Engineer: How does an antibody grip a surface where charged helices meet polar loops? Any charge or amide it buries loses its water and needs something in return. That is the problem at this site on an XRE family transcriptional regulator from Cyanophyceae.

The target sequence is MFLTATRMDMKELREKAGLSAEEAAFKLGVAHSTIRNWESGKTEPSLGVTKISELLRLYQCTFEQLEEAVRETRTKIH

The starting Fv is VH: QVQLVQSGAEVVKPGASVKVSCKASGYTFTDYNIHWVRQAPGQGLEWIGSIFPPLAYANYAQKFQGRATLTVDTSISTAYMELSRLRSDDTAVYYCTRSDLWQGRYMDVWGKGTTVTVSS VL: DIVMTQTPLSLSVTPGQPASISCKSSQSLSEDYTYTFLSWYLQKPGQSPQSLIYKVSNRASGVPDRFSGSGSGTDFTLKISRVEAEDVGVYYCGQFRNLPFTFGSGTKVEIK

Predicted complex (target, then binder):
């Protein structure tokens, strides 16, 4: 399997939506450190269903794209 | 081959609304965001908002929040922009354009524009 | 909002000579982001805009190699190594780092 740079990680997913980490945290109602932890691979989003729906709307992505971004972030960290 | 075909010119009165359509062809509609950008006579480009077609999630510039509504009908690969409570300074050419979801955001294909004239 | 400032506002060029257009952003487009979302567009007379450059230095499909982009942070440049007649029009830079997405005021390029 050829690995390519075609998949977005969590940071890239936020960036494509045009959001700074600070703005994303504010609009989601989470701490700034929560965004940083997602993007470093320390944690993944572990939110209730309605908050996940807000995340998808804010990042303009599907759940599948969010899941891929979580996996890609972990791959790049390791 | 890739095209964005926009609806025809509109002349409307202040206070009215206009709805511009943008039909996409030659690509998978749900793989790209659609943006709306306007250009007033003799002026530069102004971003209005964007829509993510798979889930119809829209973002707007604050200036247009509450007046602009972006929608899609994915069954016919068409995006729409409705602008309400029109004023004379809304007279402009309105473009639809698409952006790549992966490489982040340049507007690689543009419609030819729809002239909207607001006059009393 | 990120303000994009272009200079010069207009440029009159002898065919075959180089041209250079500057775009400065009111805040860094590079810092703390994986990519620098700075693009260049050309609007030829009577036409809609067309893409030239994305992510600072990548040419869009079909764009001749006489067009090049460079820069980082707040300072970006579009260069045309040899201006041709079909290059006339208004050039815009655009940033897609932060909402709302914004464009420069434009640089009109014409042949003298």
């Amino acid at each position: 399997m050829f690995l390519t740079a075609t998949r977005m990680d969590m940071k890239e997913l936020r960036e494509k939506a045009g959001l700074s980490a600070e703005e994303a945290a504010f609009k989601l109602g989470v701490a700034h450190s929560t965004i940083r932890n997602w993007e470093s691979g320390k944690t993944e989003p572990s939110l209730g269903v309605t908050k996940i729906s807000e995340l998808l709307r804010l990042y303009q992505c599907t759940f599948e794209q969010l899941e891929e971004a979580v996996r890609e972030t972990r791959t790049k960290i390791h | 081959q890739v095209q964005l075909v926009q609806s025809g010119a509109e002349v409307v009165k202040p206070g009215a609304s206009v709805k511009v359509s943008c039909k996409a062809s030659g690509y998978t509609f749900t793989d790209y965001n659609i943006h709306w950008v306007r250009q007033a006579p003799g002026q530069g480009l102004e971003w209005i908002g964007s829509i993510f077609p798979p889930l119809a999630y829209a973002n707007y510039a604050q200036k247009f929040q509450g007046r602009a509504t972006l929608t899609v009908d994915t069954s016919i690969s068409t995006a729409y922009m409705e602008l309400s409570r029109l004023r004379s300074d809304d007279t402009a050419v309105y473009y639809c354009t698409r952006s790549d979801l992966w490489q982040g955001r340049y507007m690689d294909v543009w419609g030819k524009g729809t002239t909207v004239t607001v006059s009393s | 909002d990120i303000v994009m400032t272009q200079t010069p506002l207009s440029l009159s060029v002898t065919p075959g000579q180089p041209a250079s257009i500057s775009c400065k952003s009111s805040q860094s487009l590079s810092e703390d982001y994986t990519y620098t979302f700075l693009s260049w567009y050309l609007q030829k007379p009577g036409q809609s805009p067309q893409s030239l450059i994305y992510k600072v230095s990548n040419r869009a499909s079909g764009v001749p190699d006489r067009f090049s982009g460079s820069g980082s942070g707040t300072d970006f440049t579009l260069k045309i190594s040899r201006v041709e007649a079909e290059d006339v029009g208004v050039y815009y830079c655009g940033q897609f780092r932060n909402l709302p997405f914004t464009f420069g005021s434009g640089t009109k390029v014409e042949i003298k």

Analyst: All structures and binding outcomes here are computed from models of the complex, not measured. Numbering runs sequentially along each chain, without an antibody scheme. Binder residues carry VH or VL, and the others belong to the target. Each step is compared with the baseline, the best design so far.

Engineer: The first step combines VH Tyr57Lys in CDR-H2 with VL Asn98Tyr in CDR-L3. What happens?

Analyst: The pair ranks worse, so the baseline stays. VH Tyr57 lies against Leu56, Arg57 and Gln60, with a backbone hydrogen bond to Gln60, while VL Asn98 only grazes Gly18, Ser20 and Glu23. The variant cannot be placed reliably. Lysine near Arg57 may be unwelcome, but this step cannot separate the replacements.

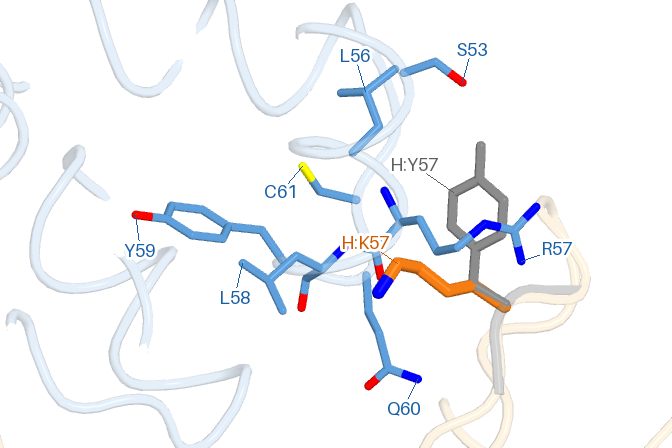
VH Tyr57Lys overlaid on the earlier design's pose near Leu56, Arg57 and Gln60, with the old side chain gray, the new one orange and target residues blue. Throughout, dashed lines are the polar contacts of just the one model drawn; the text counts only contacts that most of the models share.

Engineer: What about VH Phe52Gly, also in CDR-H2?

Analyst: Predicted binding is weaker. The VH Phe52 ring covers the loop formed by Gln60, Cys61 and Thr62. Glycine has no side chain to offer it, which probably explains the loss, although the variant's pose is too uncertain to inspect.

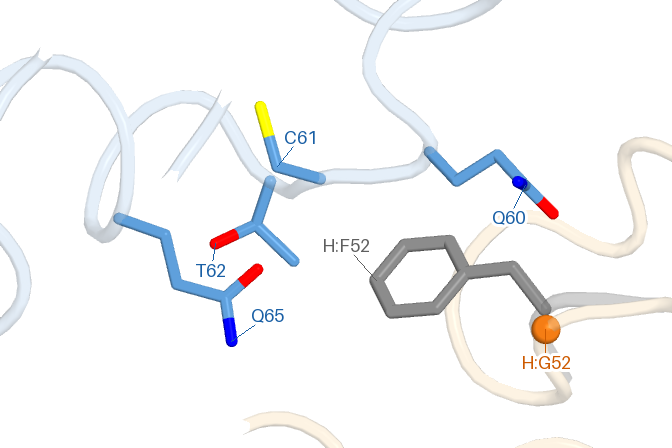
VH Phe52Gly beside Gln60, Cys61 and Thr62.

Engineer: Next comes VH Tyr57Phe together with VL Tyr33Met in CDR-L1.

Analyst: The calculation favors this pair, and both enter the baseline. VH Phe57 keeps tyrosine's contacts, including the backbone hydrogen bond to Gln60, so the hydroxyl looks dispensable. VL Met33 still rests on Glu15 but gives up tyrosine's hydrogen bonding to the backbone of Leu19 and Ser20. VL Tyr35 also loses its hydrogen bond and packing with Glu12. These losses do not explain a gain, and neither replacement can take the credit alone.

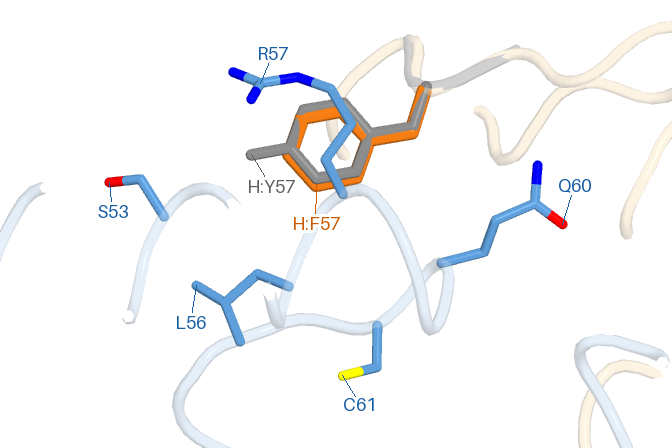
VH Tyr57Phe with Leu56, Arg57 and Gln60.

Engineer: How does VH Phe52Val fare?

Analyst: It is predicted to bind far worse and is dropped. No dependable pose emerges. Valine is hydrophobic but short and branched, so it presumably cannot span Gln60, Cys61 and Thr62 as the flat ring does.

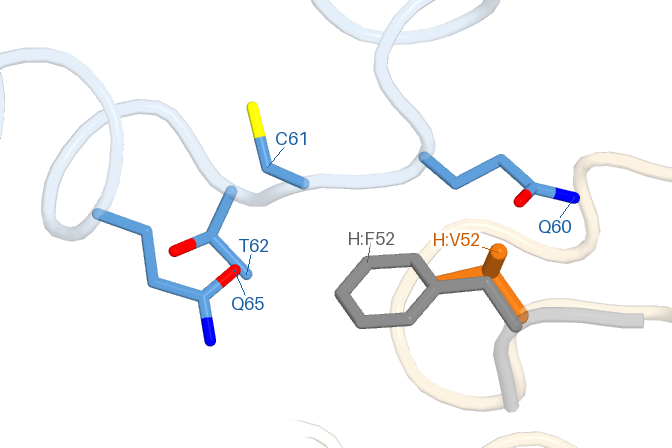
VH Phe52Val near Gln60, Cys61 and Thr62.

Engineer: And VL Thr34Asp in CDR-L1?

Analyst: That is strongly disfavored by the calculation. VL Thr34 sits against Glu12 and hydrogen bonds to Glu15 through both backbone and side chain. The variant's placement is uncertain, but the chemistry suggests a reason: aspartate swaps a hydroxyl donor for a negative charge beside these glutamates.

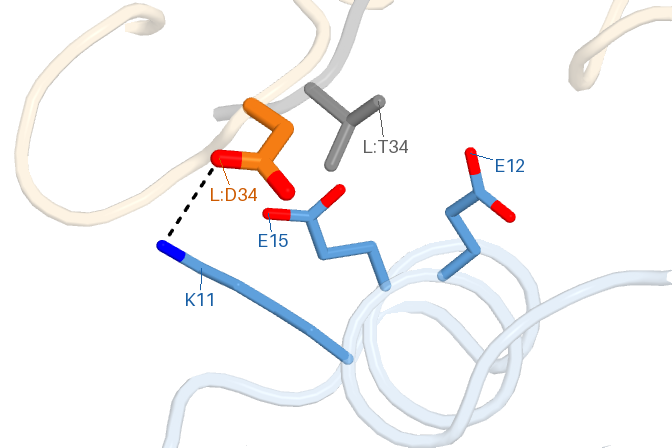
VL Thr34Asp beside Lys11, Glu12 and Glu15.

Engineer: What does VL Leu99Lys do in CDR-L3?

Analyst: Predicted binding is much weaker, so leucine stays. VL Leu99 nestles against Gly18, and their backbones share a hydrogen bond. Glycine lets a partner come very close, and a charged side chain may be costly in that snug space. This remains an inference, because the variant has no trustworthy pose.

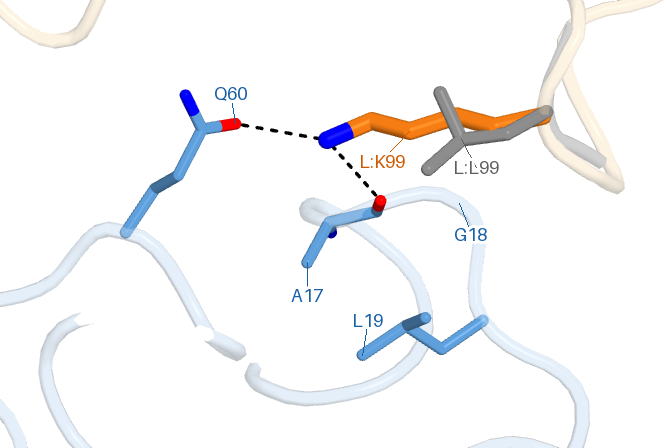
VL Leu99Lys with Ala17, Gly18 and Leu19.

Engineer: Back in CDR-L1, what about VL Met33Asn?

Analyst: It ranks worse, and methionine is kept. Asparagine still touches Glu15, VL Tyr35 recovers its packing and hydrogen bond with Glu12, and VL Phe37 settles against Glu15. However, VL Asp32 loses its backbone hydrogen bond to Lys11. That bond may matter, or methionine may better suit the aliphatic part of Glu15. The contacts do not settle it.

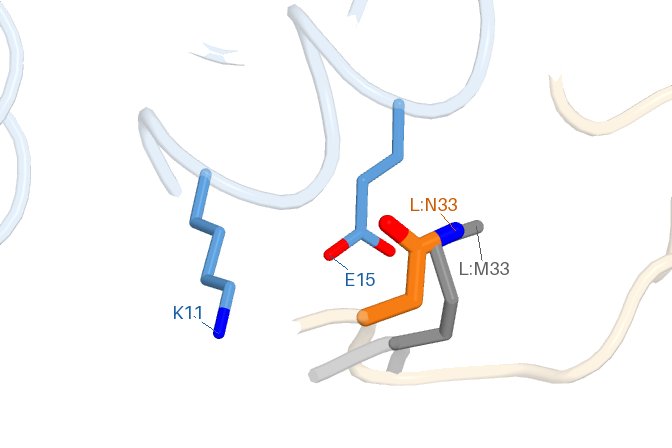
VL Met33Asn near Lys11 and Glu15.

Engineer: Suppose the replacement is VH Phe57Trp.

Analyst: It is predicted to be strongly deleterious. Tryptophan keeps the Arg57 contact and the backbone hydrogen bond to Gln60, but no longer packs against Leu56 or Gln60. Elsewhere, VH Leu55 leaves Thr62 and VL Phe101 leaves Gly18. The larger ring seems to fit poorly enough to shift both chains, so phenylalanine remains.

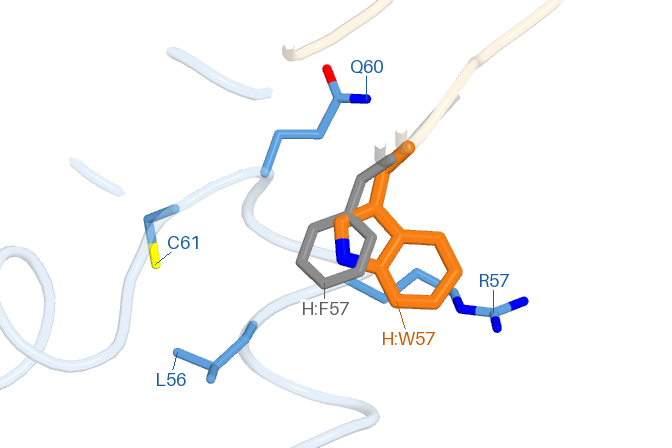
VH Phe57Trp among Leu56, Arg57 and Gln60.

Engineer: What is the outcome of VL Tyr35Phe in CDR-L1?

Analyst: It is predicted to be neutral and is not adopted. In this baseline VL Tyr35 only brushes Glu12 and Glu15, and phenylalanine only brushes Glu15. The hydroxyl apparently contributes little in this setting.

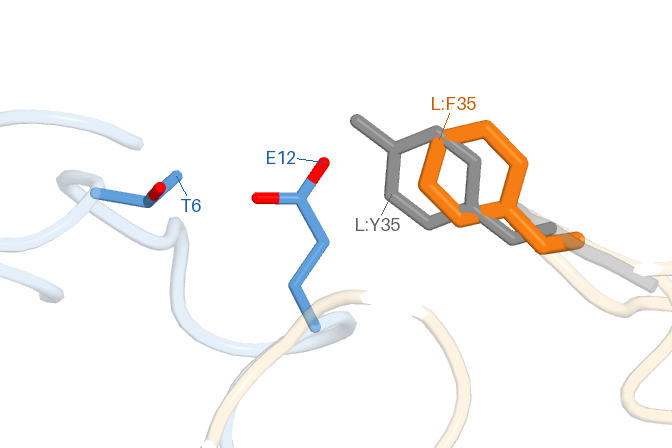
VL Tyr35Phe with Thr6 and Glu12.

Engineer: How about VH Ser50Asn in CDR-H2?

Analyst: Predicted binding is stronger, and VH Asn50 joins the baseline. Serine hardly reaches Gln60, whereas asparagine hydrogen bonds to it. The longer side chain probably closes the gap, and an amide, which can both donate and accept, is a natural partner for glutamine.

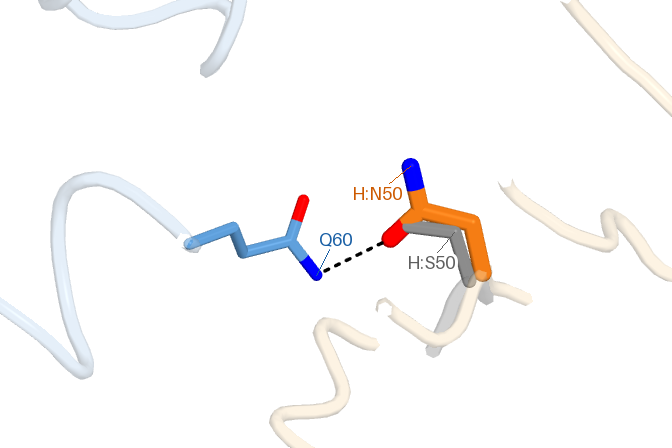
VH Ser50Asn beside Gln60.

Engineer: And VH Phe52Tyr?

Analyst: It ranks far worse and is set aside. Tyrosine keeps the contacts with Gln60, Cys61 and Thr62 and even adds a hydrogen bond to Gln65, so the contacts do not explain the result. The hydroxyl may cost more in crowding or lost water than its bond repays. With the glycine and valine results, this suggests a need for the plain phenyl ring.

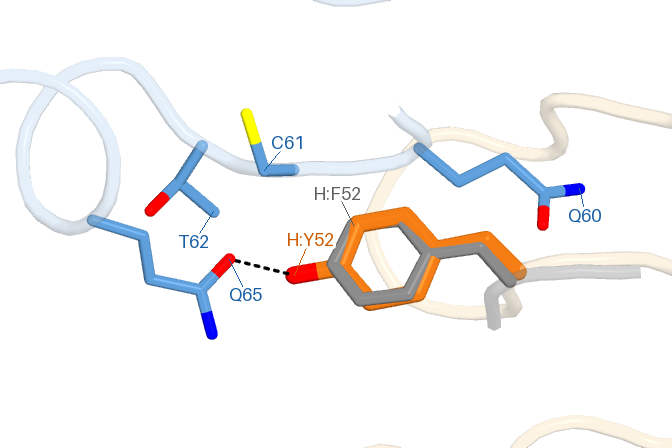
VH Phe52Tyr with Gln60, Cys61, Thr62 and Gln65.

Engineer: What follows from VH Asn59His, in the same loop?

Analyst: This replacement is predicted to be beneficial and is carried forward. VH Asn59 hydrogen bonds to Gln60 in the starting design, but in the baseline it only skims Ala17 and Gln60. Histidine hydrogen bonds to the backbone of Leu58 and lies against Leu58 and Gln60. Its ring likely helps by supplying a polar partner and a flat surface together.

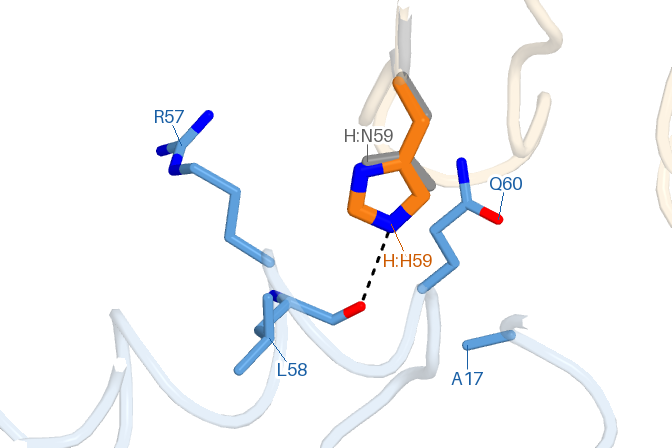
VH Asn59His near Ala17, Leu58 and Gln60.

Engineer: What about VH Phe57Lys on its own?

Analyst: The calculation strongly disfavors it, and the pose is unresolved. Lysine removes the ring that lies across Leu56, Arg57 and Gln60, and would bring a positive charge near the arginine. Here the predicted penalty belongs to lysine alone. That fits the first step, though it leaves the effect of VL Asn98Tyr unknown.

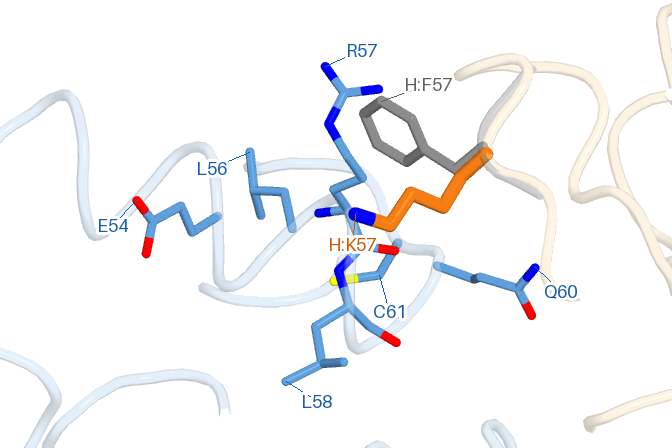
VH Phe57Lys overlaid on the earlier design's pose near Leu56, Arg57 and Gln60.

Engineer: How does VL Phe37Tyr in CDR-L1 compare?

Analyst: It ranks about the same, leaving the baseline unchanged. Either ring makes only glancing contact with Glu15, and the added hydroxyl finds no hydrogen bond to the target.

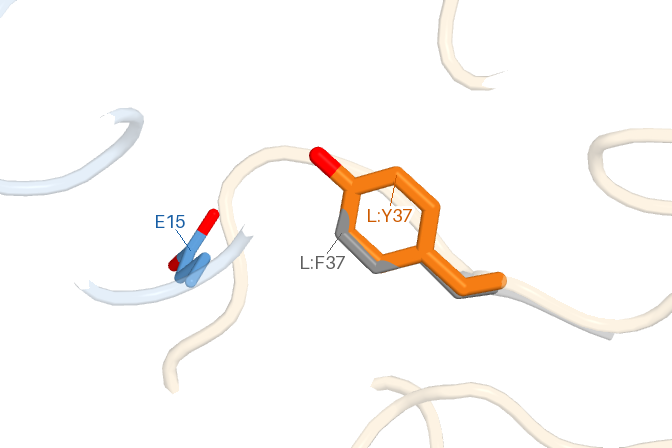
VL Phe37Tyr beside Glu15.

Engineer: And VH Pro54Ile in CDR-H2?

Analyst: It is predicted to bind worse, so proline stays. Isoleucine makes fuller contact with Thr62, which proline scarcely meets, so contact alone does not account for the outcome. Proline restricts the backbone and may help hold the loop that presents VH Phe52 and VH Phe57.

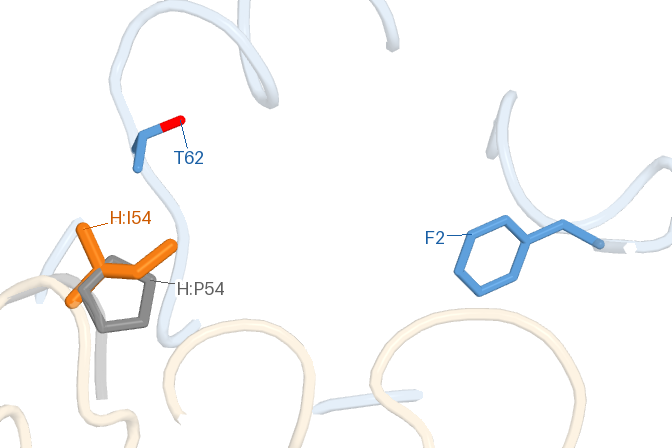
VH Pro54Ile near Phe2 and Thr62.

Engineer: Which design comes out best overall?

Analyst: The one carrying VH Ser50Asn, VH Tyr57Phe, VH Asn59His and VL Tyr33Met. It ranks far better than the start, and its interface is predicted with confidence.

Its sequence is VH: QVQLVQSGAEVVKPGASVKVSCKASGYTFTDYNIHWVRQAPGQGLEWIGNIFPPLAFAHYAQKFQGRATLTVDTSISTAYMELSRLRSDDTAVYYCTRSDLWQGRYMDVWGKGTTVTVSS VL: DIVMTQTPLSLSVTPGQPASISCKSSQSLSEDMTYTFLSWYLQKPGQSPQSLIYKVSNRASGVPDRFSGSGSGTDFTLKISRVEAEDVGVYYCGQFRNLPFTFGSGTKVEIK

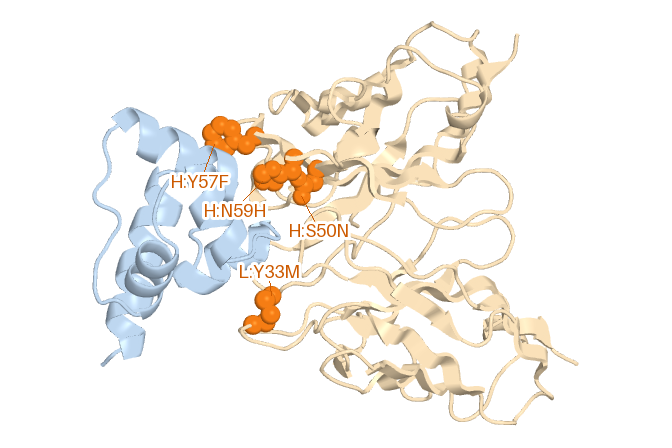
The whole final complex, with the target pale blue, the binder pale orange and the side chains that differ from the start as orange spheres.

Engineer: So what does this target want from a binder?

Analyst: The predictions favor surrounding Gln60 with polar partners and closely fitted rings. VH Asn33 and VH Asn50 hydrogen bond to it, while VH His59 rests against it and bonds to the Leu58 backbone. Phenylalanine is preferred at VH 52, over Gln60 to Thr62, and is the ring retained at VH 57, over Leu56 and Arg57. VH Leu55 covers Thr62, with proline favored at VH 54. CDR-H3 adds contacts with Thr6 and Lys16, although no step probes them.

The acidic helix suits a neutral hydrogen bond donor at VL Thr34, with methionine preferred over asparagine at VL 33 and the VL Asp32 backbone bonding to Lys11. Gly18 is met by the nonpolar VL Leu99 and VL Phe101. At VL 35 and VL 37, phenylalanine and tyrosine do about equally well.

The calculations argue against aspartate at VL 34, lysine at VL 99 or VH 57, tryptophan at VH 57, and a smaller or hydroxylated side chain at VH 52. They favor an added contact only in some places, apparently where the existing fit can accommodate it.